An arginine set the character of this site. It sat in an exposed loop of the target, branched-chain-amino-acid aminotransferase-like protein 2 (the chain shown may be one domain of it), and three aspartates of the binder, a nanobody, converged on it. Every structure and outcome below was computed, not measured, and real binding may differ.

Target sequence: MPALDPALYRDGVRLHLCGTRLAGQPQLAGIKHLNRLEQVLARAEWNDPAIAEGLLCDMHGNAVSATAANLFAVIDGVPVTPALERCGVAGVLRAELLEAFPRVAVRDLPLAECLAASELFLSSGVRGILPVQAVGDRVFVPGPVTRAMQAHWRGLGFPTEQA

Starting nanobody: QVQLVESGGGLVQAGGSLKVSCAASGRPVSLYAMAWFRQAPGKEREFVSGITMAGSTEYADSVKGRFTISRDNTKNTVSLQMDSLKPEDTAVYYCAASDDFRVDLRVPSDYDYWGQGTQVTVSS

Modelled complex:
């Protein structure tokens, strides 16, 4: 996988807010699986190369994840990651962050609350921690929670660069 | 959960320098906001310097330009380099940690973990 532009780790990525919704399947929720139809439909919603991923919601209007990453939002100074009991895939970096930072709340995250967050960031084992600078027309700025999480991941010796 | 042990205190002449260190065990220092507080006899504990999880630093006005806080993730320590020391810097120096992103670095009650302290004495 090609190395990402370092500016994306500094300034954040842009997300498309997907119309495609994740259907709930409790037996598959939280587990990496090969059912890709929702992801294919979501990815087809944009062609702009400046958009890194899509933001996916469930059928109840809760934000769940990005198309290839887990989602974190900072609400009133508290990092929140969507609960994945009904849908979504729980990544290994998400699990690491939950273990390292026990004050991260795991709960449903209504889209309106997500879009009102002070920070948004994505986590994936392949790319590490990427701030979100925009979801559609809604703008975000990387903040201290995002920087602390990035610093922790870097300190474990898992760089996200291509050398 | 995290245990903190201060070291490096001692007796130093006014104008001199001293470095105190806070060794953490049990968990990495990068998971905490960390601060130094000090307490002189008969006085209340006061904020000296702090560093957030993200690495931003703060200093009490009385020490700005003379003290430097730093974090070393390899040694799992937070240190306070103290230059141009004055007799009024004489105190027991305490290391404190919080795993709450909402911590106010300057407020002692926001910290859950404390070391036992190390004595710094500055002679005139």
């Amino acid at each position: 996988m090609p190395a990402l532009d370092p500016a994306l780790y500094r300034d954040g990525v842009r997300l498309h807010l997907c119309g495609t919704r994740l259907a709930g399947q409790p037996q598959l929720a939280g587990i990496k699986h090969l059912n890709r139809l929702e992801q294919v439909l979501a990815r087809a919603e944009w062609n702009d190369p400046a958009i890194a991923e899509g933001l996916l919601c469930d059928m109840h209007g809760n934000a769940v994840s990005a198309t290839a990453a887990n989602l974190f939002a900072v609400i009133d100074g508290v990092p929140v990651t969507p609960a994945l009991e009904r849908c979504g895939v729980a990544g290994v970096l998400r699990a690491e962050l939950l273990e390292a930072f026990p004050r991260v709340a795991v709960r449903d995250l209504p889209l309106a609350e997500c879009l009102a967050a002070s920070e948004l960031f994505l986590s994936s084992g392949v790319r590490g921690i990427l701030p979100v600078q925009a979801v559609g027309d809604r703008v975000f700025v990387p903040g201290p929670v995002t920087r602390a999480m990035q610093a922790h991941w870097r300190g474990l010796g898992f760089p996200t660069e291509q050398a | 959960q995290v245990q903190l042990v201060e070291s490096g205190g001692g007796l130093v002449q006014a104008g001199g320098s001293l470095k105190v260190s806070c060794a953490a065990s049990g968990r990495p220092v990068s998971l905490y906001a960390m601060a130094w507080f000090r307490q002189a006899p008969g006085k209340e504990r006061e904020f000296v310097s702090g560093i957030t999880m993200a690495g931003s630093t703060e200093y009490a006005d009385s020490v700005k330009g003379r003290f430097t806080i730093s974090r070393d993730n390899t040694k799992n320590t937070v240190s306070l380099q103290m230059d141009s020391l004055k007799p009024e810097d004489t105190a027991v120096y305490y290391c404190a940690a919080s795993d709450d992103f909402r911590v106010d670095l300057r407020v002692p009650s926001d910290y859950d973990y404390w070391g036992q302290g190390t004595q710094v004495t500055v002679s005139s």

Residues are numbered sequentially along each chain. The key arginine was the target's Arg103. In the starting model the binder's Asp99, Asp100 and Asp112, all in CDR3, formed salt bridges with it. Around it lay a mostly nonpolar surface. The binder's Phe101 (CDR3) packed against the target's Pro79, Phe101, Val145, Ala148 and Met149, and its Leu31 (CDR1) against Ala100, Phe101 and His152. Arg27 (CDR1) hydrogen-bonded to the backbone of the target's Ala100, while Ala54 (CDR2) rested on Pro144, Arg147 and Ala148. Arg102 (CDR3) covered Gly77 and Val78, although its positive charge lay close to that of Arg103. This was the first working design.

## Design 1: positions 53 and 107

The mutations were methionine 53 to arginine in CDR2 and valine 107 to arginine in CDR3. The design came out far behind in the prediction, and the working design was kept. Met53 had made only light contact with the target's Phe101 and Ala148, and Val107 had no steady partner. With both arginines present, the binder could no longer be placed with confidence. Added positive charge probably suited a site that already held Arg103 and Arg147 poorly.

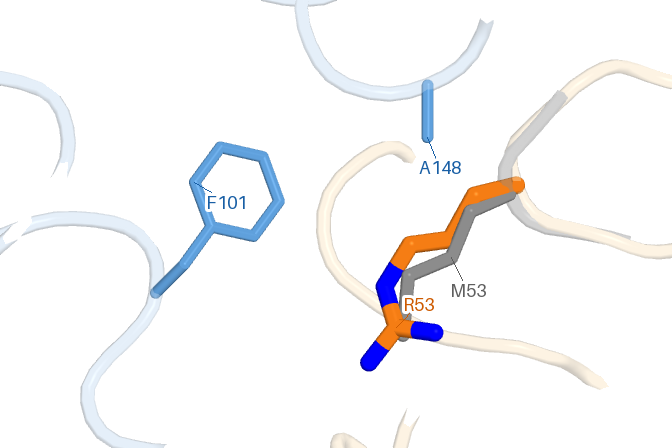
Methionine 53 (gray) to arginine (orange), with the target's Phe101 and Ala148 in blue. These views use one predicted model apiece and draw its polar contacts as dashes; the description keeps to bonds found in a majority of the models.

## Design 2: positions 31 and 102

Leucine 31 to isoleucine was combined with arginine 102 to glutamate. Predicted affinity was much lower, so neither mutation was carried forward. Leu31 had filled a nonpolar patch at the target's Ala100, Phe101 and His152, and Arg102 had covered Gly77 and Val78. The variant gave no reliable placement, so its contacts could not be read. The glutamate removed a like charge near Arg103, yet this brought no predicted benefit.

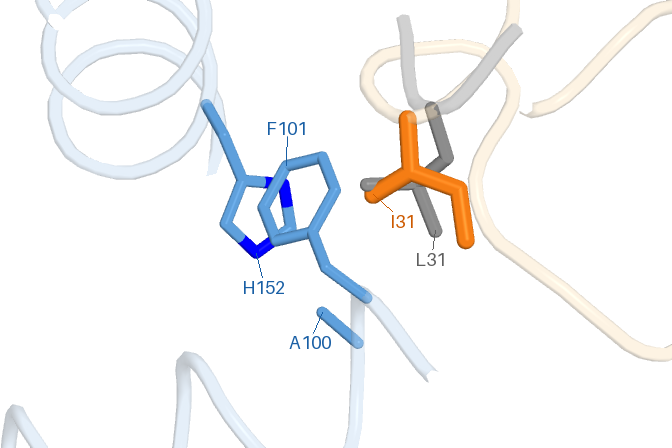
Leucine 31 to isoleucine, beside the target's Ala100, Phe101 and His152.

## Design 3: positions 27, 99 and 102

This design carried arginine 27 to asparagine, aspartate 99 to serine and arginine 102 to asparagine. Together they were predicted to be severely damaging, and the working design stood. Arg27 had supplied the hydrogen bond to the backbone of Ala100, and Asp99 a salt bridge to Arg103. The model lost its confident pose. Serine has no charge with which to pair with Arg103, a likely part of the loss, though the three changes could not be separated.

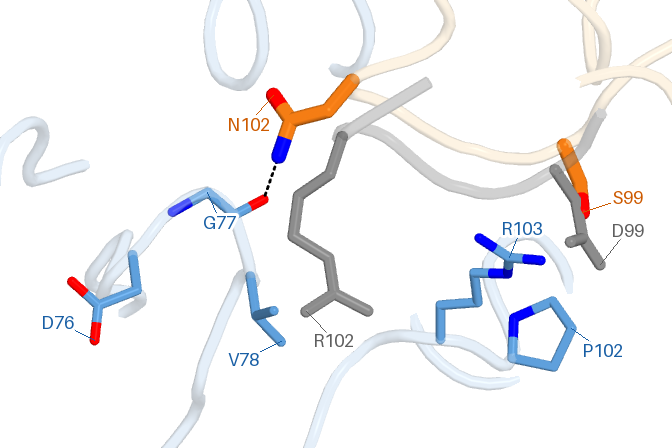
Arginine 102 to asparagine and aspartate 99 to serine, near the target's Asp76, Gly77, Val78, Pro102 and Arg103.

## Design 4: positions 31 and 102

Here the mutations were leucine 31 to tyrosine and arginine 102 to tyrosine. The modelled interface deteriorated, clearly though not drastically, and the pair was dropped. Tyr31 still packed on the target's Ala100 and His152 but lost Phe101. Tyr102 kept Gly77, gave up Val78 and reached Pro144 and Val145. Elsewhere, Asp100 lost its salt bridge with Arg103, and Asp99 exchanged its packing there for a hydrogen bond from its own backbone. The new aromatic contacts probably did not repay the weakened charge pairing.

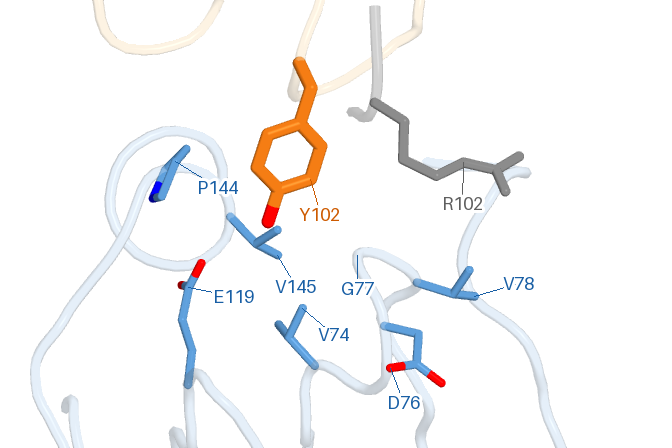
Arginine 102 to tyrosine, among the target's Val74, Asp76, Gly77, Val78, Glu119, Pro144 and Val145.

## Design 5: positions 30 and 53

Serine 30 to histidine in CDR1 was paired with methionine 53 to tryptophan. The design came out ahead in the prediction and became the working design. Ser30 had only grazed the target's His152, whereas His30 both packed on it and formed a hydrogen bond. Trp53 packed on Ala148. There were costs: Ala54 lost its packing on Pro144 and Arg147, and the binder's Phe101 lost Met149. A larger, aromatic and polar side chain at position 30 probably suited His152, but the shares of the two mutations remained unknown.

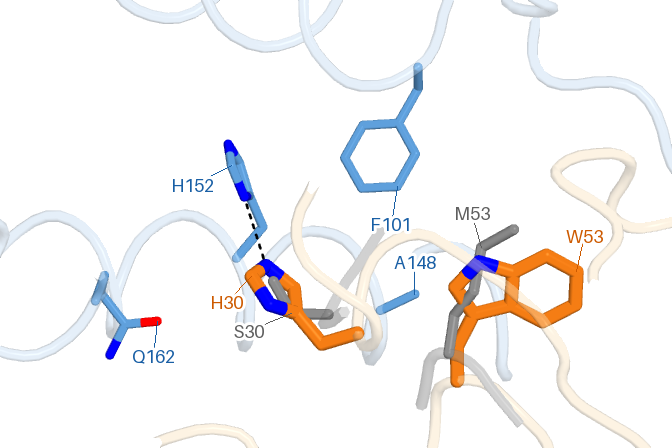
Methionine 53 to tryptophan and serine 30 to histidine, with the target's Phe101, Ala148, His152 and Gln162.

## Design 6: positions 53 and 98

Tryptophan 53 to lysine was joined by serine 98 to threonine in CDR3. The predicted effect was strongly negative, and the working design was unchanged. Lys53 still packed on Ala148, and Thr98 brushed Arg103, where Ser98 had touched nothing steadily. However, the whole pose shifted and Leu31 lost the target's Ala100. A charged lysine was probably a poorer partner than tryptophan for a small nonpolar alanine.

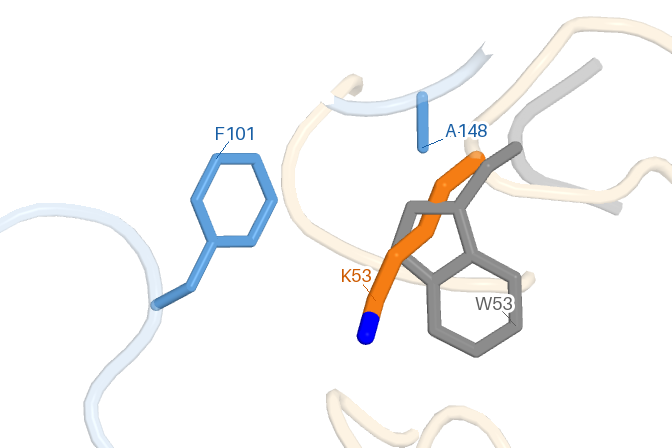
Tryptophan 53 to lysine, next to the target's Phe101 and Ala148.

## Design 7: positions 56 and 98

The mutations were serine 56 to aspartate in CDR2 and, again, serine 98 to threonine. Predicted affinity was higher, and both were carried forward. The contacts offered little explanation. Position 56 had no steady partner before or after, and Thr98 made only a glancing contact with Arg103. The gain could not be assigned to either one.

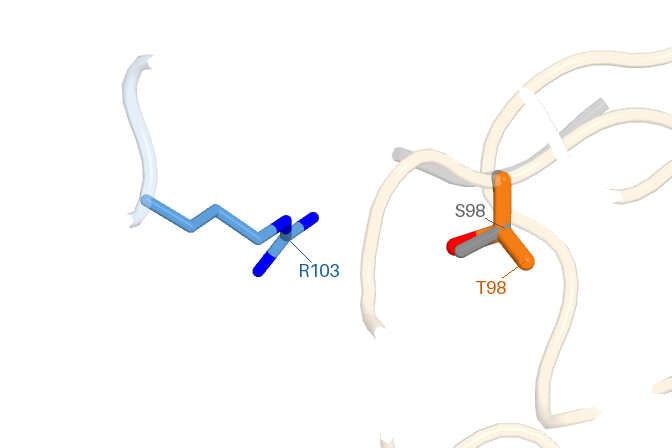
Serine 98 to threonine, close to the target's Arg103.

## Design 8: positions 54, 99 and 101

Alanine 54 to leucine, aspartate 99 to threonine and phenylalanine 101 to methionine were introduced together. The design fell far behind in the prediction, leaving the working design in place. No trustworthy pose remained. Before the change, Asp99 had been paired with Arg103, and the binder's Phe101 had been packed among the target's Pro79, Phe101, Val145 and Ala148. Losing a negative charge and an aromatic ring at once probably removed two main supports.

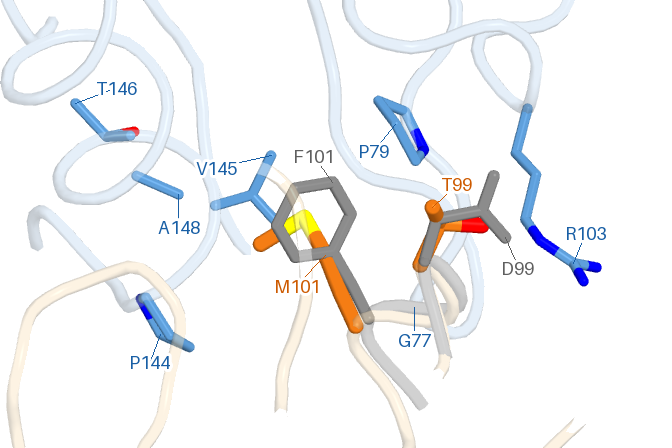
Phenylalanine 101 to methionine and aspartate 99 to threonine, laid onto the earlier design's pose, with the target's Gly77, Pro79, Arg103, Pro144, Val145, Thr146 and Ala148.

## Design 9: positions 53, 54 and 56

This design combined tryptophan 53 to methionine, alanine 54 to aspartate and aspartate 56 to serine, the first and last restoring the starting residues. It was predicted to be advantageous and became the working design. Met53 returned to light contact with the target's Phe101 and Ala148, and Ser56 again touched nothing steadily. The visible change was at position 54: Ala54 had only brushed Arg147, while Asp54 packed on Pro144, Arg147 and Ala148. Its negative charge probably suited the neighboring Arg147, although the reversions may also have contributed.

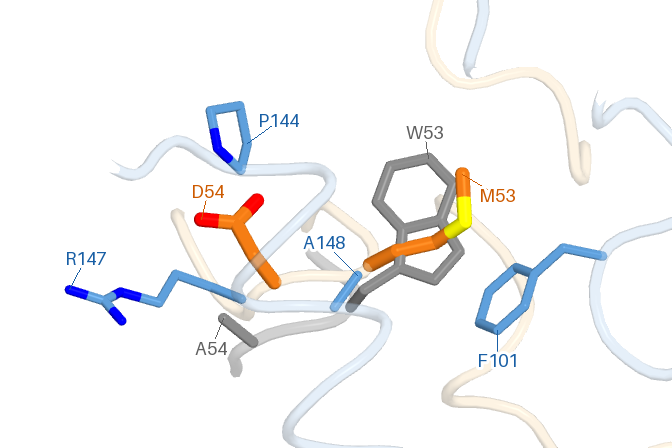
Alanine 54 to aspartate and tryptophan 53 to methionine, with the target's Phe101, Pro144, Arg147 and Ala148.

## Design 10: positions 99 and 102

Aspartate 99 to glutamate was tested with arginine 102 to asparagine. The modelled interface deteriorated greatly, and the working design was retained. Glu99 still packed on Arg103, and on Pro102, but the salt bridge was gone. Asn102 gave up Gly77 and Val78 for a hydrogen bond to the backbone of Asp76. The binder's Phe101 shifted from Ala148 toward Arg103 and Met149, and Asp100 lost its packing on Arg103. Glutamate carries the same charge as aspartate, so its extra length probably upset the fit.

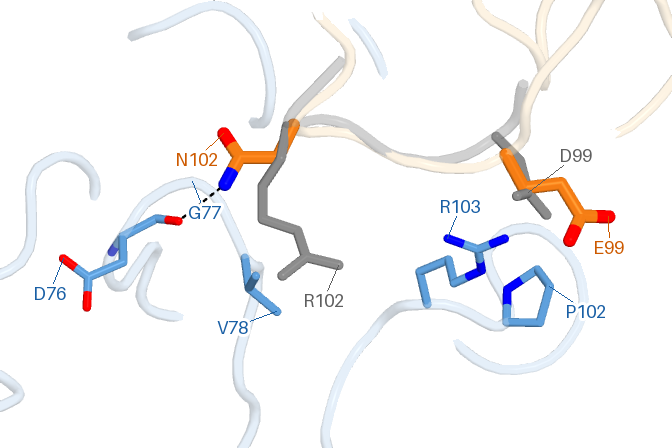
Arginine 102 to asparagine and aspartate 99 to glutamate, near the target's Asp76, Gly77, Val78, Pro102 and Arg103.

## Design 11: positions 31 and 54

The mutations were leucine 31 to alanine and aspartate 54 to glycine. Predicted affinity was far lower, and neither was kept. Ala31 only grazed the target's Phe101, losing Ala100 and His152. Gly54 made faint contact with Arg147, Ala148 and Ala151. Met53 gained packing on Phe101, evidently too little to compensate. Both replacements were probably too small to hold the surfaces their predecessors had covered.

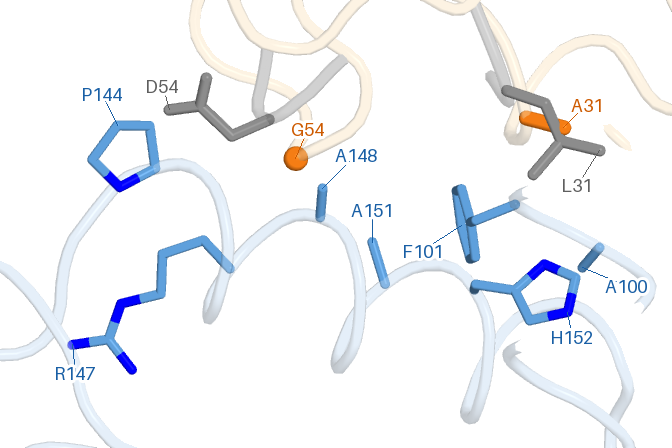
Aspartate 54 to glycine and leucine 31 to alanine, with the target's Ala100, Phe101, Pro144, Arg147, Ala148, Ala151 and His152.

## Design 12: positions 27, 99 and 112

Arginine 27 to glycine, aspartate 99 to asparagine and aspartate 112 to glycine were made together. The combination was predicted to be severely damaging, and the working design did not change. It took away the side chain that bonded to the backbone of Ala100 and two of the three negative charges facing Arg103. No confident placement survived, probably because so much charge pairing had gone.

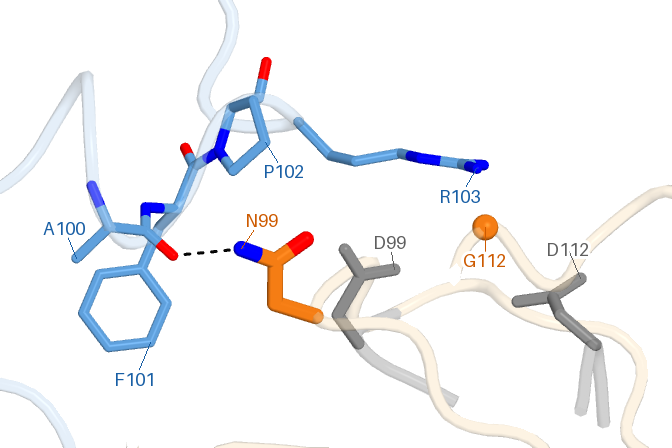
Aspartate 99 to asparagine and aspartate 112 to glycine, around the target's Ala100, Phe101, Pro102 and Arg103.

## Design 13: positions 30 and 54

Histidine 30 to aspartate accompanied aspartate 54 to valine. The design came out far behind in the prediction and was set aside. Asp30 kept a hydrogen bond to His152 but lost the packing. Val54 still packed on Arg147 and Ala148 but not on Pro144, and could offer Arg147 no charge. New packing by Met53 on Ala148 and by the binder's Phe101 on Met149 did not rescue it. Loss of the aromatic ring at position 30 and of the charge at 54 probably both mattered.

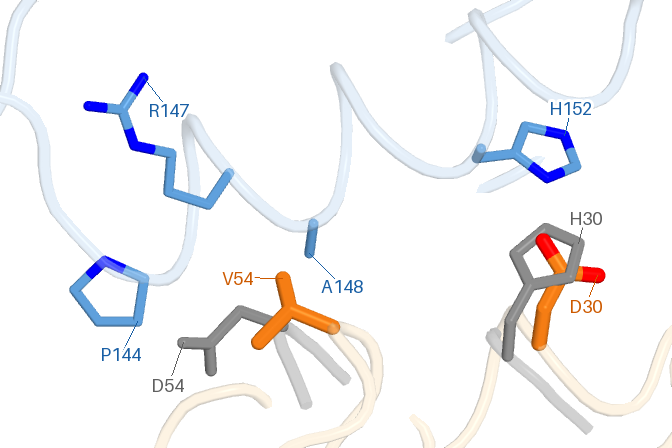
Aspartate 54 to valine and histidine 30 to aspartate, beside the target's Pro144, Arg147, Ala148 and His152.

## Design 14: positions 101 and 112

Phenylalanine 101 to tyrosine was combined with aspartate 112 to serine. The predicted effect was strongly negative, so the working design remained. The pose was no longer dependable. Tyrosine keeps the ring but adds a polar hydroxyl, probably unwelcome in the nonpolar pocket formed by the target's Pro79, Phe101, Val145 and Ala148. Serine 112, being uncharged, could not replace the salt bridge to Arg103.

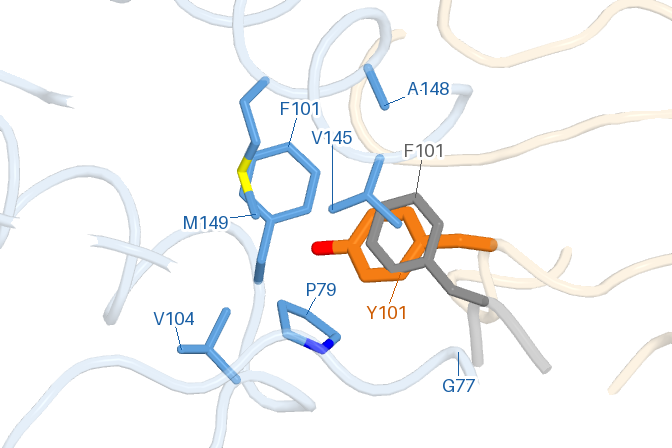
Phenylalanine 101 to tyrosine, with the target's Gly77, Pro79, Phe101, Val104, Val145, Ala148 and Met149.

## Design 15: positions 53 and 102

Methionine 53 to valine was made alongside arginine 102 to asparagine. Predicted affinity dropped sharply, and the working design was kept. Val53 packed on Ala148, which Met53 had only skimmed. Asn102 held Gly77 and hydrogen-bonded to the backbone of Asp76 but lost Val78. These local exchanges looked modest, and the contacts did not explain so large a fall.

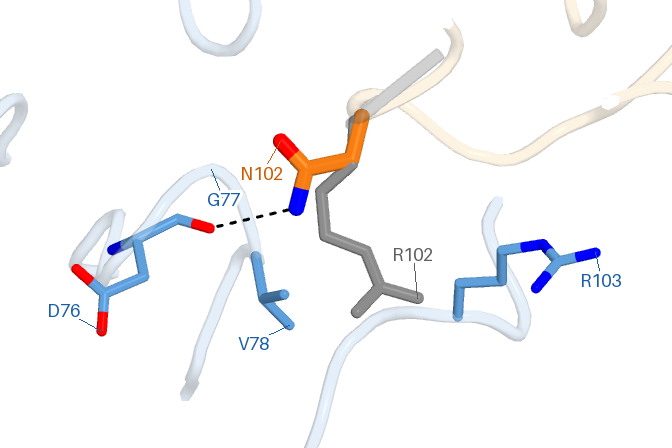
Arginine 102 to asparagine, near the target's Asp76, Gly77, Val78 and Arg103.

## Design 16: positions 31 and 54

Leucine 31 to tryptophan was paired with aspartate 54 to asparagine. The design was far behind in the prediction, and neither mutation was adopted. The earlier contacts of Leu31 with the target's Ala100, Phe101 and His152, and of Asp54 with Pro144, Arg147 and Ala148, could not be traced in a confident pose. Tryptophan was probably too bulky for the place leucine had filled, while asparagine lacked the charge of aspartate.

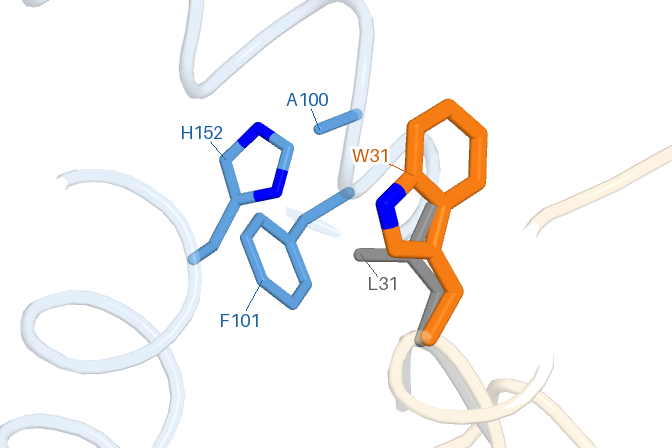
Leucine 31 to tryptophan, laid onto the earlier design's pose, with the target's Ala100, Phe101 and His152.

## The best design and what the target favored

The design from the ninth round remained the best, predicted to be far ahead of the starting nanobody. It differed from it by His30, Asp54 and Thr98.

Final nanobody: QVQLVESGGGLVQAGGSLKVSCAASGRPVHLYAMAWFRQAPGKEREFVSGITMDGSTEYADSVKGRFTISRDNTKNTVSLQMDSLKPEDTAVYYCAATDDFRVDLRVPSDYDYWGQGTQVTVSS

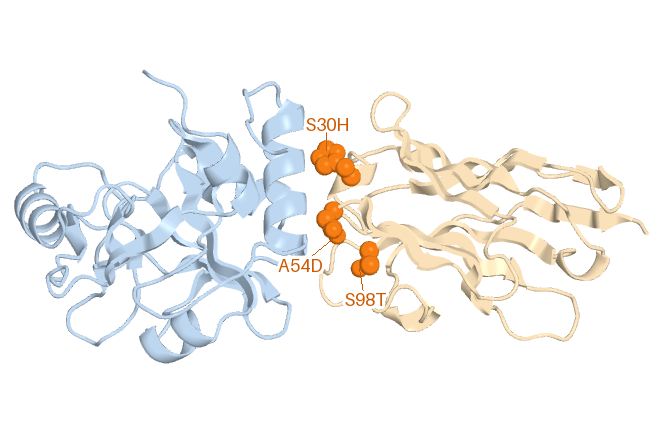
The whole final complex, target pale blue and binder pale orange, with the side chains that differ from the start as orange spheres.

The predictions favored a binder that surrounded the target's Arg103 with negative charge. Asp99 was the best-tested position: serine, threonine, asparagine and even glutamate all fell far behind, though always beside other mutations. Asp112 also appeared worth keeping, since designs with glycine or serine there failed in the prediction; Asp100 was never changed.

The nonpolar surface favored phenylalanine at 101, ahead of methionine and tyrosine, and leucine at 31, ahead of isoleucine, alanine, tyrosine and tryptophan. Arg27 was best left to bond with the backbone of Ala100. At position 30, histidine was favored for packing on His152, and at 54 aspartate was favored beside Arg147, with glycine, valine and asparagine all behind.

Arg102 deserved caution. Its charge lay near that of Arg103, yet glutamate, asparagine and tyrosine all came out behind, so removing a like charge was no safe improvement. At position 53, methionine and tryptophan both appeared in improved designs, while arginine, lysine and valine did not. Positions 56 and 98 made little or no contact, and their roles stayed open. Because every design changed at least two residues, these preferences are predictions about combinations, and single mutations would be needed to separate them.